# Shaping a minibinder for proteasome assembly chaperone 3

The starting design is a 90-residue minibinder with no well-defined position on its target, proteasome assembly chaperone 3 from Unionidae. All structures and binding changes here come from computation, not experiment.

Target: MAAPKDLCDLSPSSFPVKNNRIAVEVNSHKTELVCCKFEDRIFCIVTQYQKLGMLVDVTRENVLEETDTATPSYSTRVLLGKDEPMTHVLAKTLVSKLDVHKPIILAMALKDTAPSSVKKLAEYLTQLVST

Starting binder: GKAYMEPFEFKNVKVYPILFKDGSLSLLIELPNGTGVFLSKDVEKPKKISKSKLKKILKNNDEEELDKIYKELKGESEEDVDEEVEKYIQ

Co-folded model of the target and the binder:
């Protein structure tokens, strides 16, 4: 007899949707991180002021170059918010350590954009996605 | 089963992730005033959703009907997001 399904479950042939959430503090800024995995994409939130902030679509591309060394390449598109070069840099930095090839929808609301802080947040995000 | 999974709730918005049959993710964001925002990889700009249309989408359990509604949002000219909506999200 199959187990009953609820609103949080997909069919047995699909990945379960998980809503993983942590709260950390980086350089005195309380930050909430959320990861929700879908069958073929991931939704991530990194917020330091309890809003979604800017929404960015991030796709990791494995572009083969003449050297044959696969260097991760990212395509970013601002879905909501100001489309500035820094927006793309921050989004790429936050996802830079993820070991996933799925497209990512990233909501980022950062007050502290110092490179060391953002790299630390990327480490936390990677841990959350891996869980 | 429903296309929506457990929504994310922040102080002033509720986010409904929606998975289409082709595996694409879309986001439906419910604002405090009852209107919404629709985001998809296939839509160049986020679109506003009226209060009545948002209620219709959220009450619907039929995956095929939801796909139909979201294709309408992707392919039709809808009102673009304005500064007030961005204030709630940003």
């Amino acid at each position: 007899m199959a187990a009953p399904k609820d609103l949080c479950d997909l069919s047995p042939s699909s990945f379960p949707v998980k809503n993983n959430r942590i709260a950390v503090e980086v350089n005195s800024h309380k930050t909430e991180l959320v990861c929700c995995k879908f069958e073929d994409r991931i939704f991530c939130i990194v917020t330091q002021y309890q809003k979604l902030g800017m929404l960015v679509d991030v796709t990791r591309e494995n572009v083969l170059e003449e050297t044959d060394t696969a260097t991760p390449s990212y395509s970013t598109r601002v879905l909501l918010g100001k489309d500035e070069p820094m927006t793309h840099v921050l989004a790429k930095t936050l996802v830079s350590k993820l070991d996933v090839h799925k497209p990512i929808i990233l909501a980022m609301a950062l007050k502290d954009t110092a490179p060391s802080s953002v790299k630390k947040l990327a480490e936390y995000l990677t841990q959350l996605v891996s869980t | 089963g429903k296309a929506y999974m457990e929504p994310f709730e922040f102080k002033n918005v509720k986010v409904y992730p929606i998975l289409f049959k082709d595996g694409s993710l879309s986001l439906l964001i419910e604002l405090p005033n009852g209107t919404g925002v629709f985001l998809s990889k296939d839509v160049e700009k986020p679109k506003k959703i009226s209060k009545s249309k948002l209620k219709k989408i959220l009450k619907n359990n039929d995956e095929e009907e939801l796909d139909k509604i979201y294709k309408e949002l992707k392919g039709e000219s809808e009102e673009d997001v304005d500064e007030e909506v961005e204030k709630y999200i940003q």

## The binder's middle loop and chain ends

What does P to I at position 46 do? This loop proline has no reliable contacts yet. Predicted affinity decreases from the starting level, and the binder remains too uncertainly placed to say why.

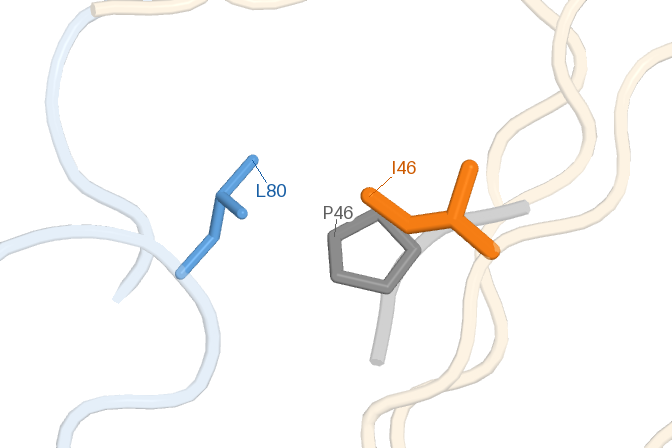
P to I at position 46 near target L80, old binder overlaid on the new pose, with the old side chain gray, the new orange and the target blue. The close-ups each come from a single predicted structure, whose polar contacts are dashed; the discussion ignores those that don't recur across predictions.

What if that mutation comes with I to K at position 89, in a helix that also lacks defined contacts? The pair is predicted to bind worse, again without a settled position.

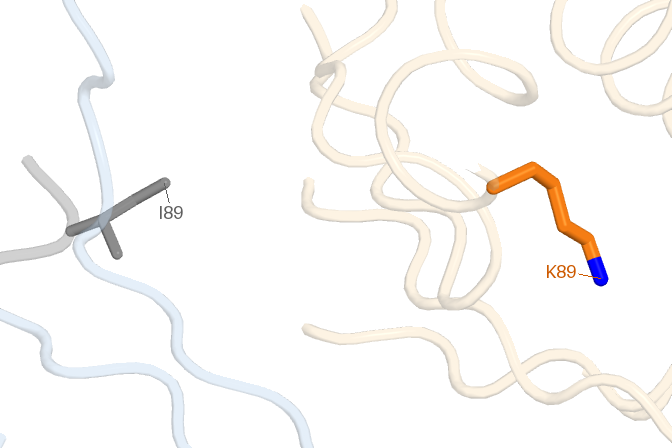
I to K at position 89, old binder overlaid on the new pose, with no target residue nearby.

How about V to G at position 43, another loop residue without a known partner? Predicted affinity increases greatly, giving a new running best. The binder now docks, and G43 hydrogen-bonds through its backbone to target R77. Glycine may let the loop bend in a way that branched valine resists.

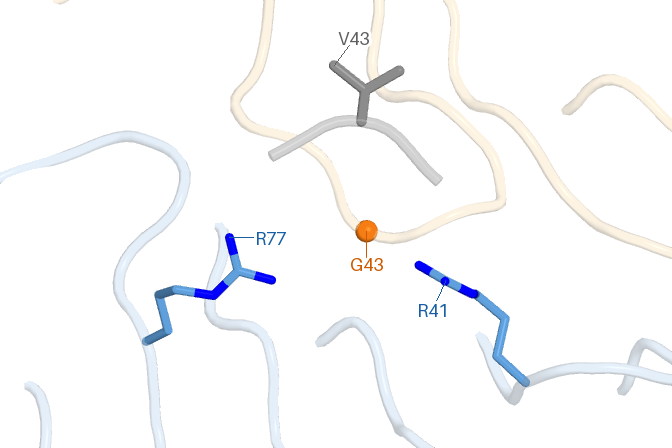
V to G at position 43 near target R41 and R77, old binder overlaid on the new pose.

What follows from K to R at position 2 with I to E at position 89? Binder K2 has no lasting contact, while I89 rests against target L52 and L80. Predicted binding is sharply reduced, and the docking becomes uncertain again. A charge between two leucines is a plausible cause, though the mutations are not separated.

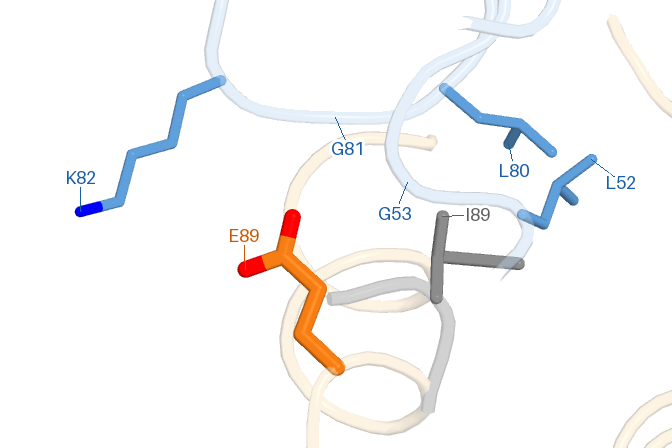
I to E at position 89 near target L52, G53 and L80, variant overlaid on the earlier pose.

And P to A at position 46, where proline now lies against target L79 and L80? This is predicted to diminish binding greatly. The defined pose disappears, suggesting that the ring both covers the leucines and braces the loop.

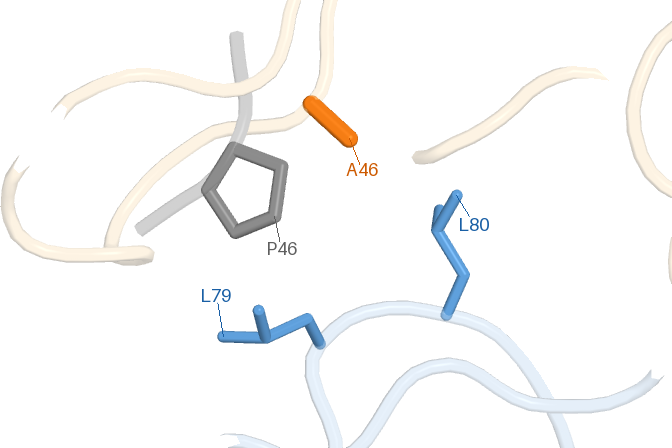
P to A at position 46, with target L79 and L80.

## Around the hydrophobic face

What comes of P to V at position 7 with D to N at position 42? Binder P7 has no regular partner, and D42 grazes target R41. Predicted binding is improved, and both join the running best. Neither new residue holds a contact. Binder P17 reaches target F43 while three other binder residues lose contacts, leaving the gain unexplained.

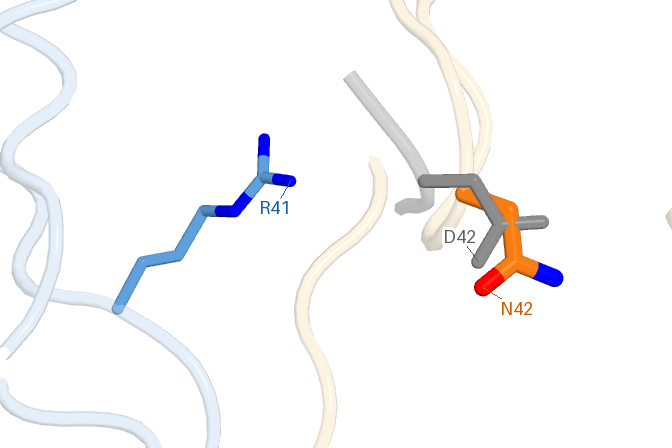
D to N at position 42, with target R41.

How does A to G at position 3 fare with I to E at position 29? Binder A3 makes no consistent contact, while I29, on a strand, brushes target L52 and L80. The variant is predicted to bind much worse. E29 presses against target L52, which loses binder F10 and V13. The charge may disrupt this oily cluster.

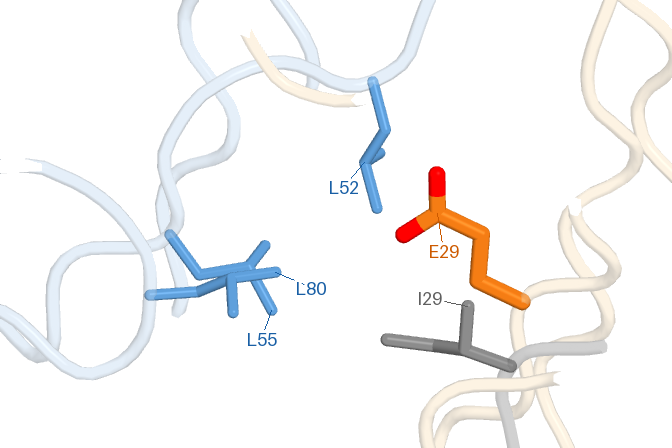
I to E at position 29, with target L52, L55 and L80.

What about S to D at position 24 with I to V at position 89? Binder S24 touches target D40, while I89 contacts target L52, G53 and L80. Predicted affinity decreases. D24 puts a negative charge beside target D40, and the shorter V89 keeps its backbone bond to G53 but loses L52. Either could be responsible.

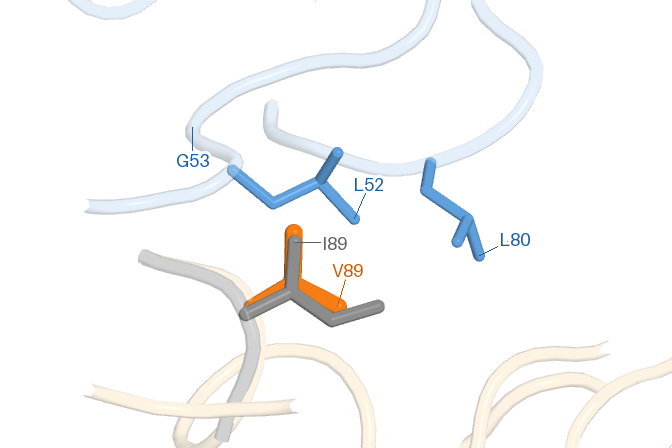
I to V at position 89, with target L52, G53 and L80.

Does I to V at position 18, with N to P at position 61, matter? Binder I18 skims target F38, and N61 has no stable contact. The pair is predicted to boost binding and enters the running best. Their contacts are unchanged, although binder E86 regains a hydrogen bond to target G81's backbone. The effect is probably indirect, perhaps through proline stiffening its loop.

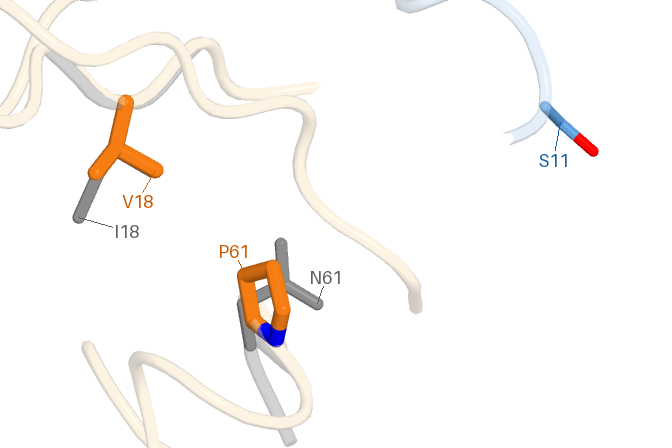
I to V at position 18 and N to P at position 61, with target S11.

What happens with F to M at position 10 and E to T at position 44? Binder F10 lies against target I45, Q50, K51 and L52, and E44's backbone hydrogen-bonds to target R77. Predicted binding is essentially unchanged, so neither is kept. M10 retains all but I45, apparently supplying enough hydrophobic bulk, and T44 preserves the backbone bond.

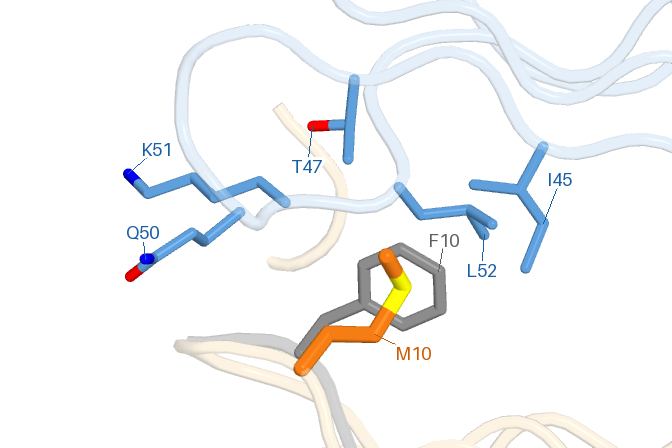
F to M at position 10, with target I45, T47 and Q50 to L52.

How about I to L at position 29, where isoleucine now sits against target L52? This is predicted to diminish binding. Leucine keeps that contact and others appear elsewhere, so contacts offer no explanation. Isoleucine's stronger preference for strands may matter.

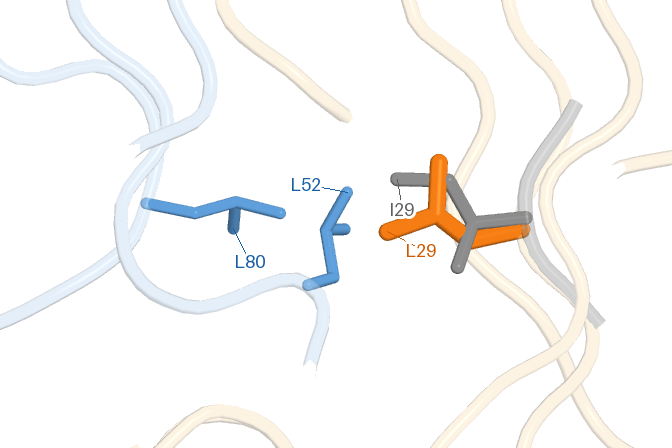
I to L at position 29, with target L52 and L80.

## The target's F38 to R41 loop and nearby surfaces

What do L to I at position 25 and K to L at position 45 bring? Binder L25 nestles against target F38 and R41, with a backbone hydrogen bond to D40, while K45 grazes target R77. Predicted affinity decreases. L45 still grazes R77, but I25 loses the D40 bond, perhaps because earlier branching shifts its backbone.

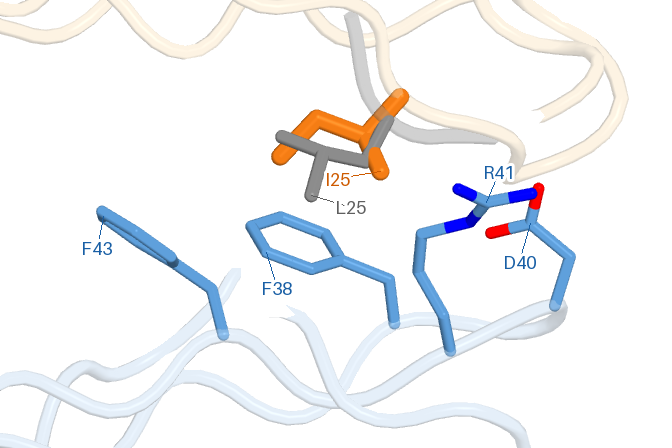
L to I at position 25, with target F38, D40, R41 and F43.

What about L to W at position 25 with Q to T at position 90? Binder L25 has those same contacts, and Q90's backbone bonds to target K51. Predicted binding is greatly reduced. W25 reaches target I105 but loses the D40 bond, and binder G23 loses its backbone bond to target E39. T90 switches to target Y49 and G53. Tryptophan may crowd the loop, though both mutations could contribute.

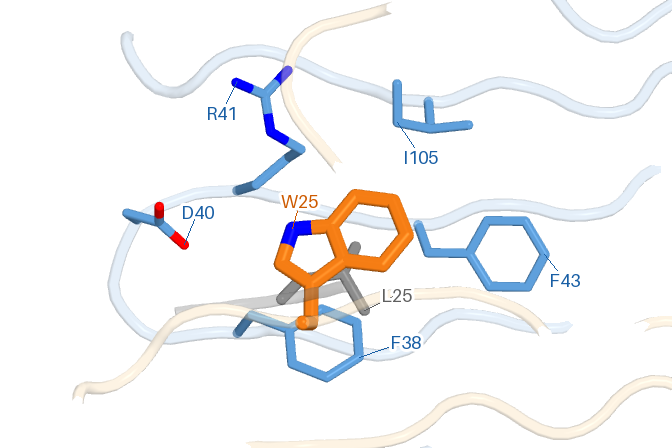
L to W at position 25, with target F38, D40, R41, F43 and I105.

And L to Y at position 39 with K to L at position 45? Binder L39 lightly touches target R41, L79 and I105, and K45 brushes target R77. Predicted affinity holds about level, and the running best stays. Y39 hydrogen-bonds to R41 and sits closer against L79 and I105, while L45 remains peripheral. These extra contacts bring no evident net gain.

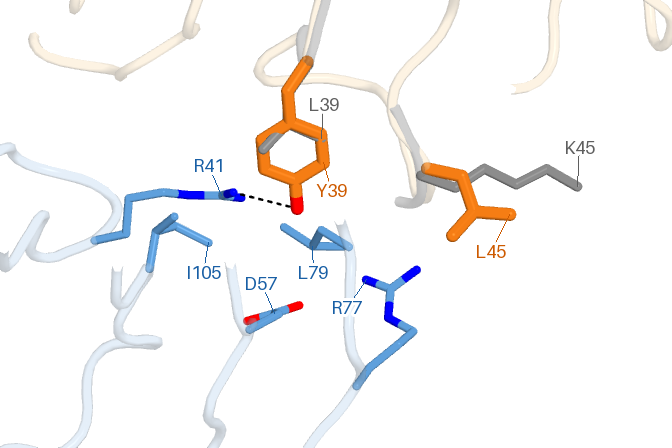
L to Y at position 39 and K to L at position 45, with target R41, D57, R77, L79 and I105.

What results from F to A at position 10 with P to A at position 46? Binder F10 covers target I45 and Q50 to L52, and P46 covers target L79 and L80. This design is predicted to bind far worse. The pose shifts, with the alanines only grazing L52 and L79, respectively. Lost hydrophobic bulk is a likely reason, but A46 was already costly alone, so A10's share is unclear.

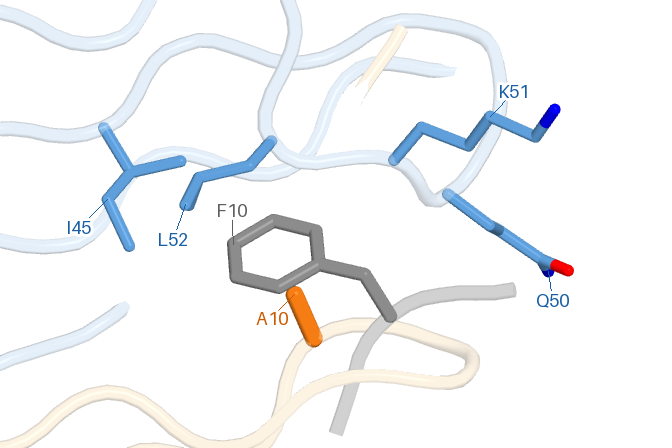
F to A at position 10, with target I45, Q50, K51 and L52.

How does L to N at position 25 fare alone, replacing the leucine against target F38, D40 and R41? Predicted binding is reduced. N25 hydrogen-bonds to D40 and R41, but binder F8 leaves target C36, F43 and I45. As the isoleucine and tryptophan variants also hint, leucine's shape may help seat the binder.

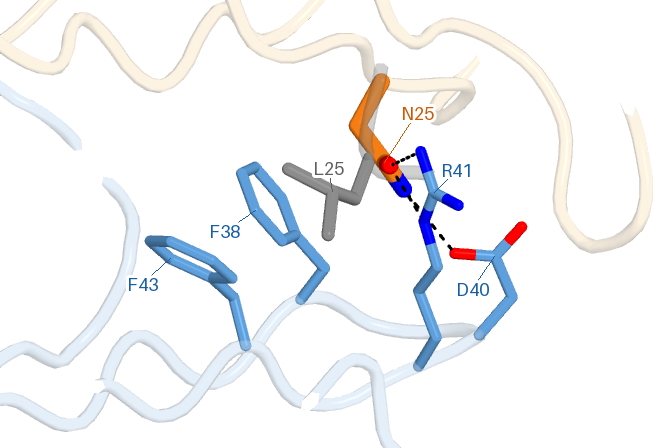
L to N at position 25, with target F38, D40, R41 and F43.

What about F to I at position 8 with S to L at position 24? Binder F8 spans target V34, C36, F43 and I45, while S24 skims target F38 and D40. Predicted affinity decreases. I8 reaches only F43 and I45. L24 takes over L25's contact with target F38, and binder D22 approaches the like-charged target E39. Both the lost ring and the displaced strand may contribute.

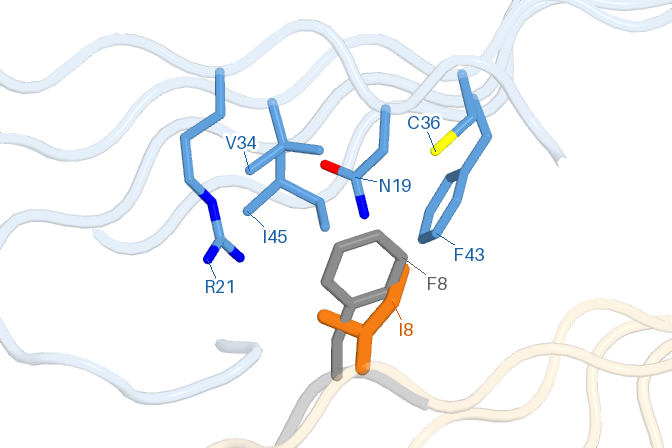
F to I at position 8, with target N19, R21, V34, C36, F43 and I45.

## What the target favors

The best design is predicted to bind far better than the start, with a well-defined interface. It carries P to V at position 7, I to V at 18, D to N at 42, V to G at 43 and N to P at 61.

Final binder: GKAYMEVFEFKNVKVYPVLFKDGSLSLLIELPNGTGVFLSKNGEKPKKISKSKLKKILKNPDEEELDKIYKELKGESEEDVDEEVEKYIQ

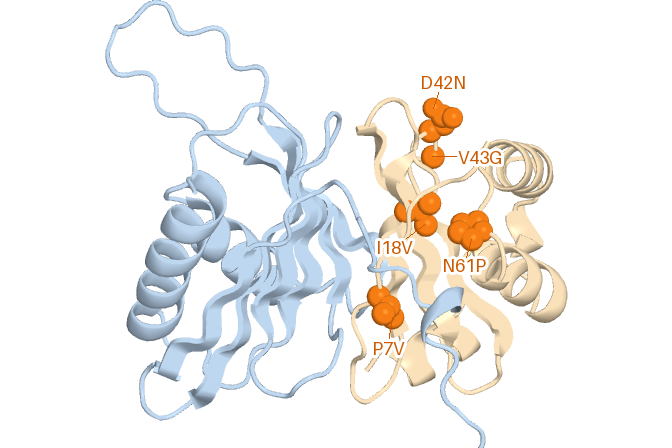
The final complex, with the target pale blue, the binder pale orange and mutated side chains as orange spheres.

The predictions favor hydrophobic cover for the target's strands and leucines. Binder F8 spans target V34, C36, F43 and I45, while F10, I29 and I89 gather around target L52. Position 10 appears to accept methionine too. Binder P46 covers target L79 and L80, and G43 seems to let that loop settle. Leucine suits binder position 25, against target F38 and R41.

Backbone hydrogen bonds secure the edges, linking binder G23, L25 and E44 to target E39, D40 and R77. The predictions argue against shrinking binder positions 8, 46 or 89, reshaping L25 or I29, and placing charges among the target's leucines or an acid beside its D40, although several of these lessons rest on paired mutations.